The site on this target, a STAS-like domain-containing protein from Vibrionaceae, poses a mixed chemical problem. Its helices and loops present methionine, phenylalanine and leucine close to both basic and acidic side chains, so a binder must cover nonpolar surface without burying charges unpaired. The binder here is a 117-residue nanobody (VHH). All structures and binding effects described below are computed estimates, and none has been tested by experiment.

Target sequence: MSKEIKLSSHMKFAHARYRKDGGDNSAEAFREDVLLPALKKNSTVTLDMTSDFGFPMSFSEELFGGIIRRGDLSAEELLTQLNVVSDDPFESDLIIRLIKRAKS

Starting nanobody sequence: QVQLVESGGGLVQSGDSLRLSCTASGRTSDIELMGWYRQAPGKRRELVADILRGGSPYYADSVKGRFTISRDNTKDTVYLQMNSLKPEDTAVYYCNAVLSSESPFYWGKGTQVTVSS

Co-folded model of the target and the binder:
Amino acid sequence: MSKEIKLSSHMKFAHARYRKDGGDNSAEAFREDVLLPALKKNSTVTLDMTSDFGFPMSFSEELFGGIIRRGDLSAEELLTQLNVVSDDPFESDLIIRLIKRAKS
Amino acid sequence: QVQLVESGGGLVQSGDSLRLSCTASGRTSDIELMGWYRQAPGKRRELVADILRGGSPYYADSVKGRFTISRDNTKDTVYLQMNSLKPEDTAVYYCNAVLSSESPFYWGKGTQVTVSS
Repeated sequence: MSKEIKLSSHMKFAHARYRKDGGDNSAEAFREDVLLPALKKNSTVTLDMTSDFGFPMSFSEELFGGIIRRGDLSAEELLTQLNVVSDDPFESDLIIRLIKRAKS
Repeated sequence: QVQLVESGGGLVQSGDSLRLSCTASGRTSDIELMGWYRQAPGKRRELVADILRGGSPYYADSVKGRFTISRDNTKDTVYLQMNSLKPEDTAVYYCNAVLSSESPFYWGKGTQVTVSS
């Protein structure tokens, strides 16, 4: 019950918080169409956030904070189930803080 | 591009207070997060506190209740009020900024804080 996902393989580049602004390249599209379904089917999900183009903070905040705001998972549940892989430990730590900081 | 300049470090005794300041210049309207990290000799650089443009702060457990972060967006400045300082707080303190865009983490040059017993 483990799934590995490479974020960058699902989009041409990271663009915008919402589908209406960025389409399939948006945080919302990836969250709703890929990440949440995987979290519902698996006890752990490893999300590889390495890429040639990077992910702006607004994209990352919507992706992860948006899960918490939906109310489907608590911050504690998400932090237990999700493992984020990044080349930058400061990015990984920031994502943890974005999850903890989000409110439903 | 963003430049960060820290001030306010120094040598103090246990129990004293210090206030750090960091002023950003450049593309400051794109700065979403400002904060402070610290690095003691032989240790990793670690988060102390950060604060979103909207004013929502986050603190490391080791400083909760003693340190207060605040931000003046009109001056593009973040402050760290450090009370009840302990020798364990001795470190170089680095200002940090994160843009909304795809830019990497921006760092200041650091300011030394030394707390003697």

Residues are numbered sequentially along each chain, not by an antibody scheme. Each variant carries one swap in the nanobody and is compared with the parent sequence, meaning the best design up to that point.

## Variant 1: S101T

Predicted binding is essentially unchanged by S101T in CDR3. Serine only grazes target P56, and threonine does the same, although nanobody L33 picks up a contact with target L94. The extra methyl group appears to find little to do at this edge of the interface, and the swap is not kept.

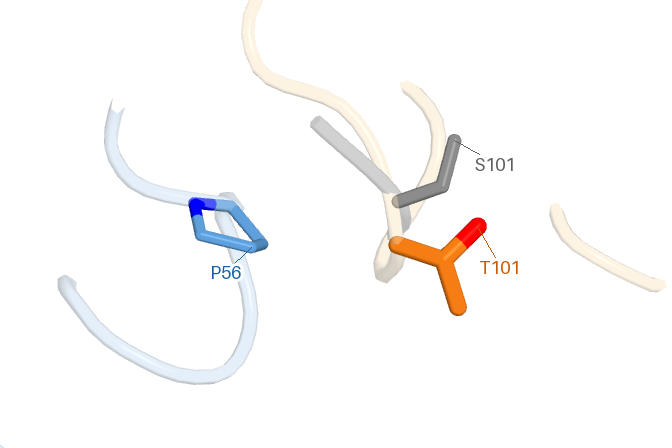
S101T beside target P56, with the old side chain in gray, the new one in orange and target residues in blue. Here and below, any dashes link polar atoms that lie close in one sampled model; the text counts only contacts that most of the models share.

## Variant 2: S56G

The CDR2 swap S56G is predicted to be tolerated, with no clear gain. Both residues lie just within reach of target R101, and nanobody L33 again gains contact with target L94. The serine hydroxyl seems to contribute little, and the parent sequence stands.

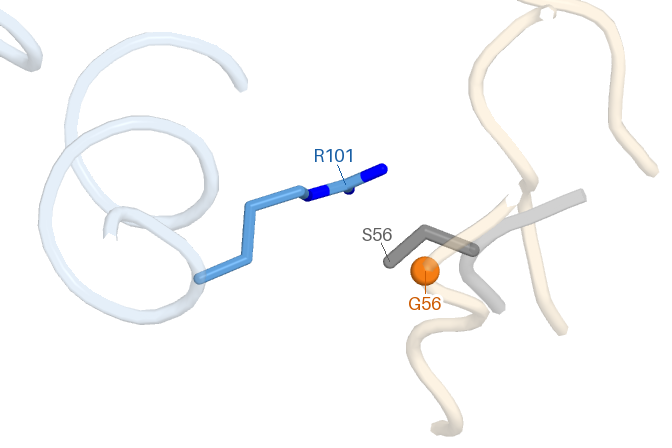
S56G and target R101.

## Variant 3: V98Y

V98Y, in CDR3, is disfavored by the calculation. Valine rests against target M57, whereas the tyrosine variant cannot be placed reliably on the target. A large phenolic ring may be hard to fit where a compact side chain sits, but the uncertain structure leaves this an inference.

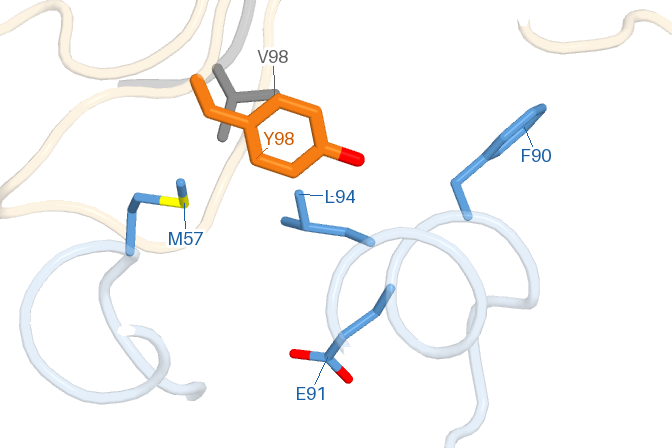
V98Y with target M57, F90, E91 and L94.

## Variant 4: S100F

With S100F in CDR3, predicted affinity stays about the same. Serine hydrogen-bonds to target M57 from backbone to backbone. Phenylalanine preserves that bond, adds backbone hydrogen bonding with target S58 and leans against it, while nanobody D50 gains a backbone hydrogen bond with target R101. The added contacts bring no net benefit, so serine stays.

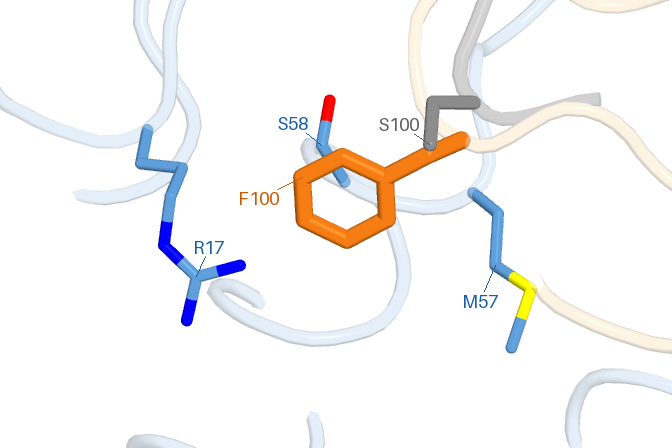
S100F with target R17, M57 and S58.

## Variant 5: F105L

Predicted binding is reduced by F105L in CDR3. The phenylalanine ring lies against target F90, E91 and L94, but leucine only brushes target D88 and F90. Nanobody D50 gains a backbone hydrogen bond with target R101, which does not compensate. Leucine is also hydrophobic, so the ring's size and flat shape are probably what suit this patch.

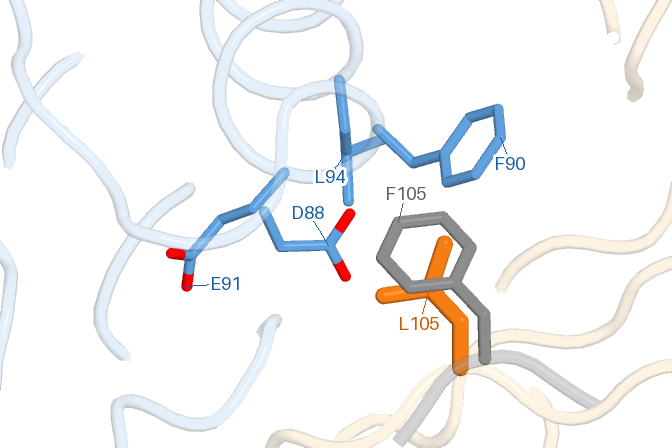
F105L with target D88, F90, E91 and L94.

## Variant 6: Y58K

Y58K, in CDR2, is predicted to be severely damaging. Tyrosine lies along target R97 and K100, and with lysine the model finds no dependable arrangement of the complex. An aromatic ring is a good partner for long cationic side chains, whereas lysine probably both removes that surface and introduces repulsion.

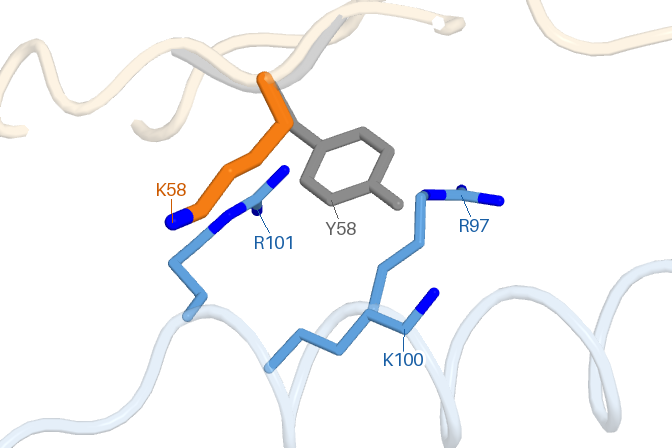
Y58K, laid onto the parent's pose, with target R97, K100 and R101.

## Variant 7: S56D

The calculation favors S56D in CDR2. Where serine hardly reaches target R101, aspartate forms a salt bridge and a backbone hydrogen bond with it. Since glycine here makes no difference, the gain most likely comes from adding a negative charge, not from losing the hydroxyl. This variant becomes the parent sequence.

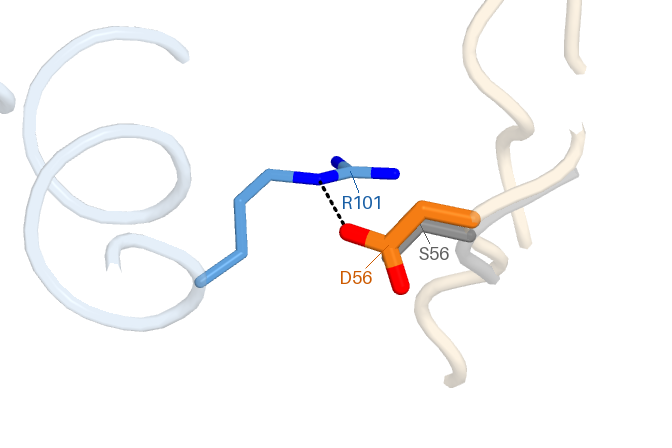
S56D and target R101.

## Variant 8: D50Q

Predicted affinity is much lower with D50Q in CDR2. Aspartate forms salt bridges with target R97 and R101, and the glutamine variant yields no trustworthy bound structure. A longer, neutral amide can hydrogen-bond but cannot balance the arginines' charge, which plausibly accounts for the loss.

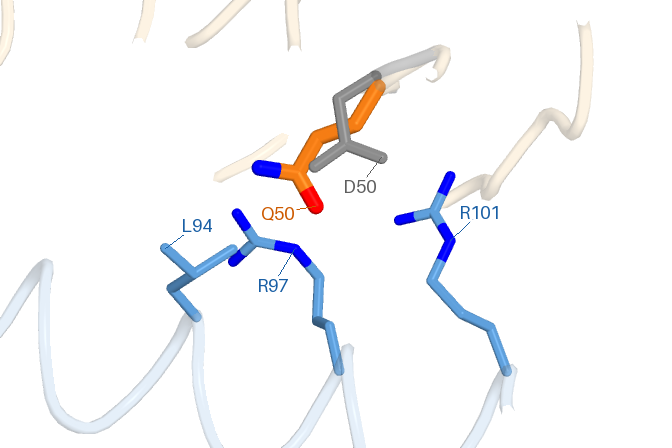
D50Q, laid onto the parent's pose, with target L94, R97 and R101.

## Variant 9: L33E

The CDR1 swap L33E is strongly disfavored by the calculation. Leucine makes a nonpolar contact with target M57, and with glutamate the placement of the nanobody becomes uncertain. Although target arginines are nearby, a carboxylate is probably a poor replacement for the hydrocarbon surface facing the methionine.

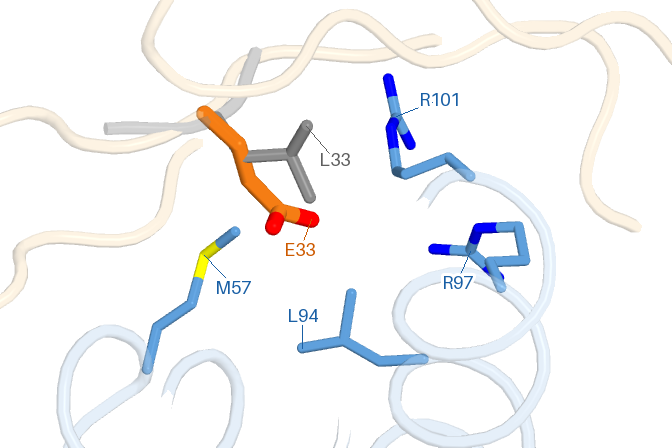
L33E, laid onto the parent's pose, with target M57, L94, R97 and R101.

## Variant 10: I51T

I51T, in CDR2, leaves predicted binding about where it was. Isoleucine and threonine both make only marginal contact with target R101, though nanobody D56 settles more closely against that arginine in the variant. This side chain seems to matter little to the interface, and the swap is not adopted.

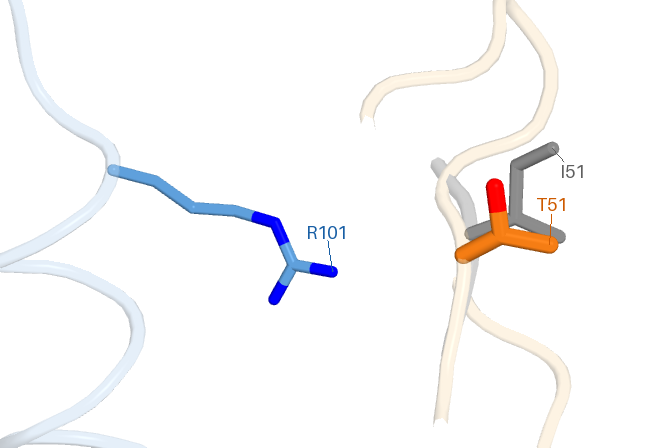
I51T and target R101.

## Variant 11: V98W

For V98W in CDR3, predicted affinity is lower. Tryptophan keeps valine's contact with target M57, extends to target P56, S60, L94, I95 and L98, and hydrogen-bonds to the backbone of target F55. Nanobody L99 gains a backbone hydrogen bond with target M57, while nanobody Y58 loses touch with target K100. The richer local contacts do not explain the decline. Taken with the tyrosine result, it suggests that bulk here disturbs the wider fit.

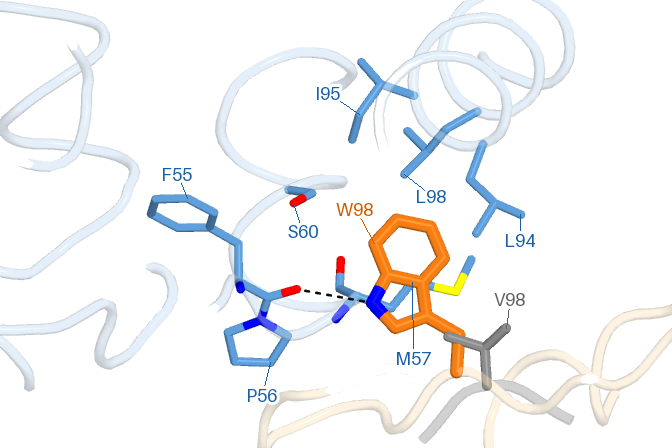
V98W with target F55, P56, M57, S60, L94, I95 and L98.

## Variant 12: D50W

Predicted binding is sharply reduced by D50W in CDR2. Tryptophan cannot reproduce aspartate's salt bridges to target R97 and R101, and the complex is no longer modeled with confidence. Crowding may contribute, but what this swap shares with glutamine is the loss of a short, negatively charged side chain.

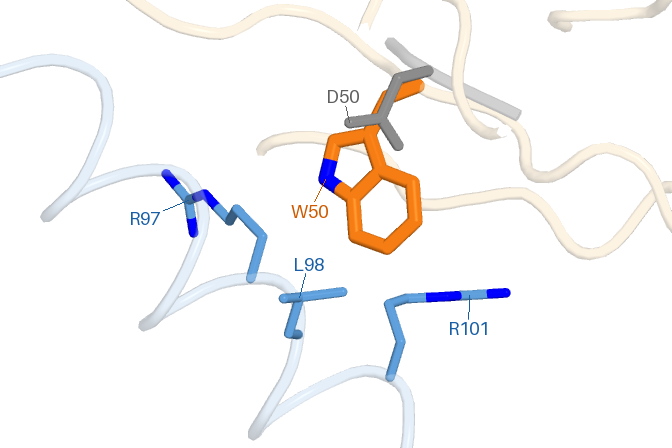
D50W, laid onto the parent's pose, with target R97, L98 and R101.

## Variant 13: L33W

L33W, in CDR1, is predicted to be highly damaging. Leucine sits against target M57, but the tryptophan variant has no well-defined position on the target. Hydrophobicity alone therefore seems insufficient, and the rigid indole may be too large for the space.

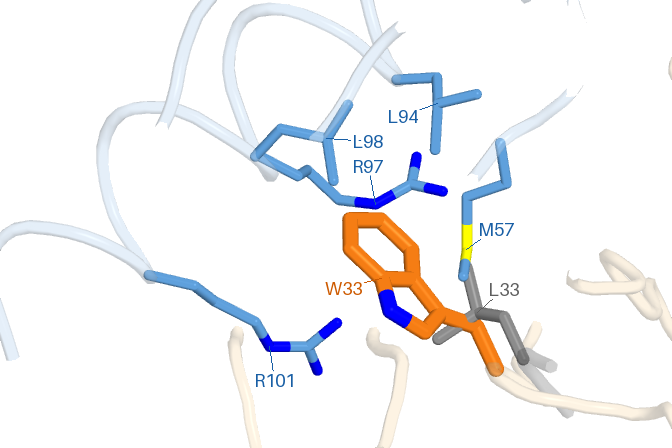
L33W, laid onto the parent's pose, with target M57, L94, R97, L98 and R101.

## Variant 14: L33G

With L33G in CDR1, predicted affinity is far lower. Glycine removes the side chain that meets target M57, and no reliable complex emerges. It may leave a gap and also loosen the local backbone. Together with glutamate and tryptophan, this points to a need for a medium-sized nonpolar residue.

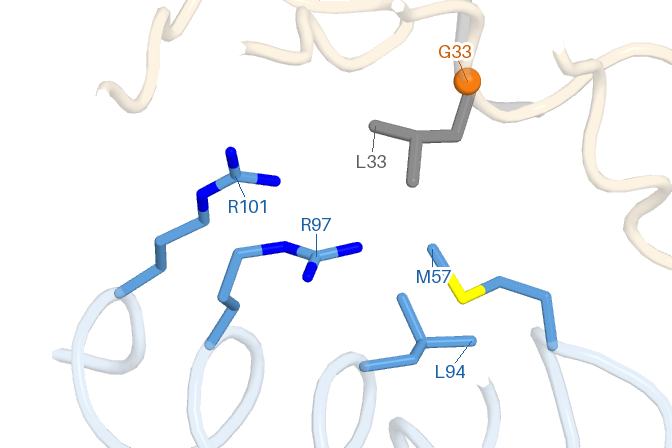
L33G, laid onto the parent's pose, with target M57, L94, R97 and R101.

## Variant 15: L52W

The calculation heavily disfavors L52W in CDR2. Leucine lies against target R101, and tryptophan retains this contact while also reaching target M57 and L98. These contacts give no obvious reason for so large a loss. Strain from fitting the larger ring is one possibility.

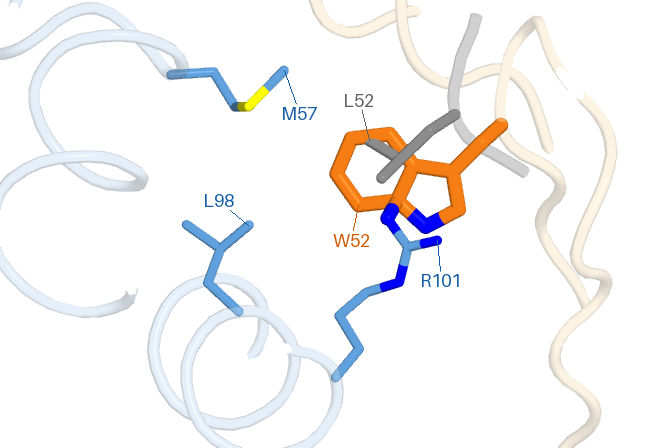
L52W with target M57, L98 and R101.

## Variant 16: S100D

S100D, in CDR3, is predicted to be advantageous. In the current parent, serine uses its backbone to hydrogen-bond with target M57 and S58. Aspartate instead sits against target S58 and hydrogen-bonds to both its side chain and its backbone, while neighboring nanobody L99 takes over the backbone bond to target M57. Nanobody S103 loses contact with target G54, as does nanobody F105 with target F90.

Target S58 lies near the start of a helix, where exposed backbone NH groups are good partners for a carboxylate. Phenylalanine cannot offer such side-chain bonds, which may be why it brings no gain. D100 joins D56 in the parent sequence.

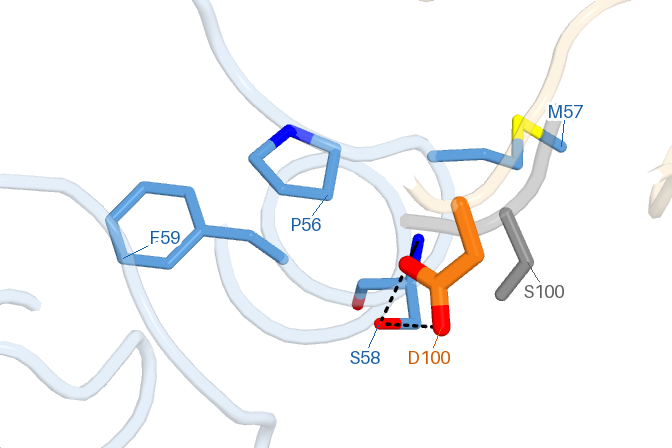
S100D with target P56, M57, S58 and F59.

## Variant 17: V98G

Predicted binding is greatly reduced by V98G in CDR3. Valine's contact with target M57 dwindles to a slight touch, and changes spread across the interface. Nanobody R45 leaves target F90, nanobody D56 trades its salt bridge with target R101 for simple contact, and nanobody D100 loses its bond to the backbone of target S58. A new salt bridge from nanobody E32 to target R17 and a contact between nanobody L52 and target E61 do not make up for this. Valine appears to be the size that keeps the surfaces aligned, with glycine too small and the aromatics too large.

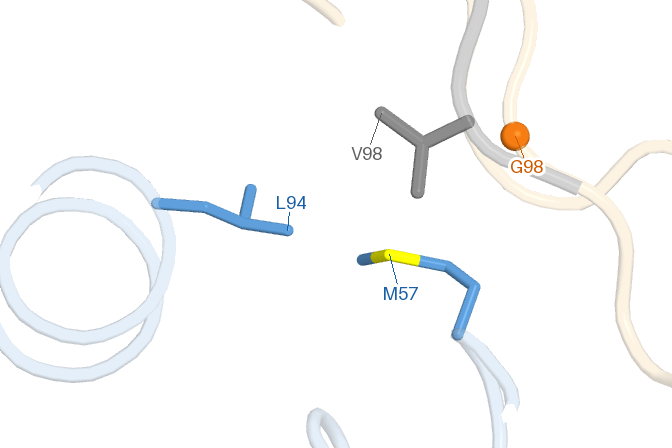
V98G with target M57 and L94.

## Variant 18: S101R

Predicted affinity is lower with S101R in CDR3. Like serine, the arginine only skims target F55 and P56, and nanobody F105 regains contact with target F90. The contacts do not account for the decline. Since threonine is tolerated, arginine's length or charge may be responsible, and the parent sequence is retained.

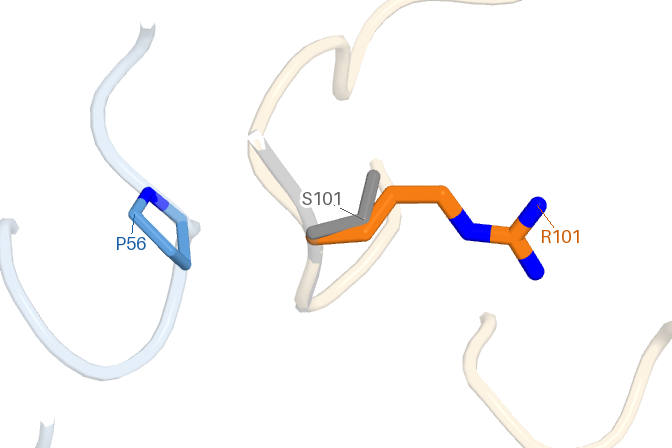
S101R beside target P56.

## What the target asks of a binder

The best design overall is variant 16, which carries S56D and S100D. Its predicted binding is much improved over the starting nanobody, and its interface is modeled with confidence.

Final nanobody sequence: QVQLVESGGGLVQSGDSLRLSCTASGRTSDIELMGWYRQAPGKRRELVADILRGGDPYYADSVKGRFTISRDNTKDTVYLQMNSLKPEDTAVYYCNAVLDSESPFYWGKGTQVTVSS

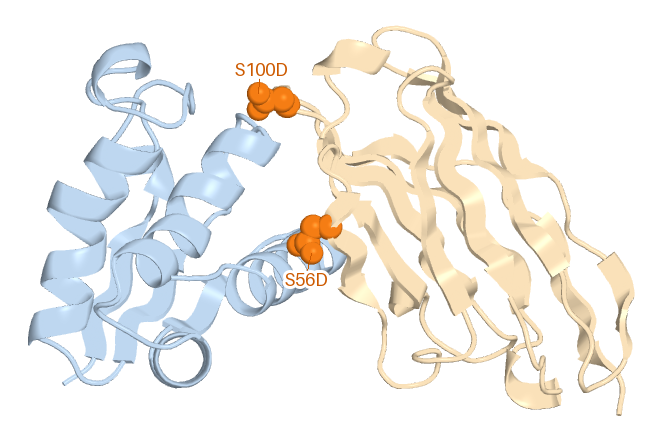
The final complex, with the target in pale blue, the nanobody in pale orange and the side chains that differ from the start as orange spheres.

At the basic patch of target R97, K100 and R101, the predictions favor short acidic side chains alongside an aromatic ring. Nanobody D50 pairs with both arginines, D56 reinforces the pairing with target R101, and Y58 lies against the patch, with leucine preferred to tryptophan at nanobody position 52.

Around target M57, they favor aliphatic residues of closely matched size, namely nanobody L33 and V98. Next to these, the backbone of nanobody L99 bonds to the methionine's backbone, and nanobody D100 supplies a carboxylate for target S58. Target E91 and L94 are better served by the ring of nanobody F105 than by leucine. The framework also takes part, though no swap probes it: nanobody Y37, R45 and W107 cover target F90, Y37 and L47 meet target R97, and R44 forms a salt bridge with target D93.

The predictions argue against removing the charge at nanobody position 50, placing basic residues at 58 or 101, putting an acid at 33, shrinking 33 or 98 to glycine, and introducing bulky aromatics at 33, 50, 52 or 98. They reward well-placed charge and hydrogen bonds around a snug nonpolar core more than additional contact area.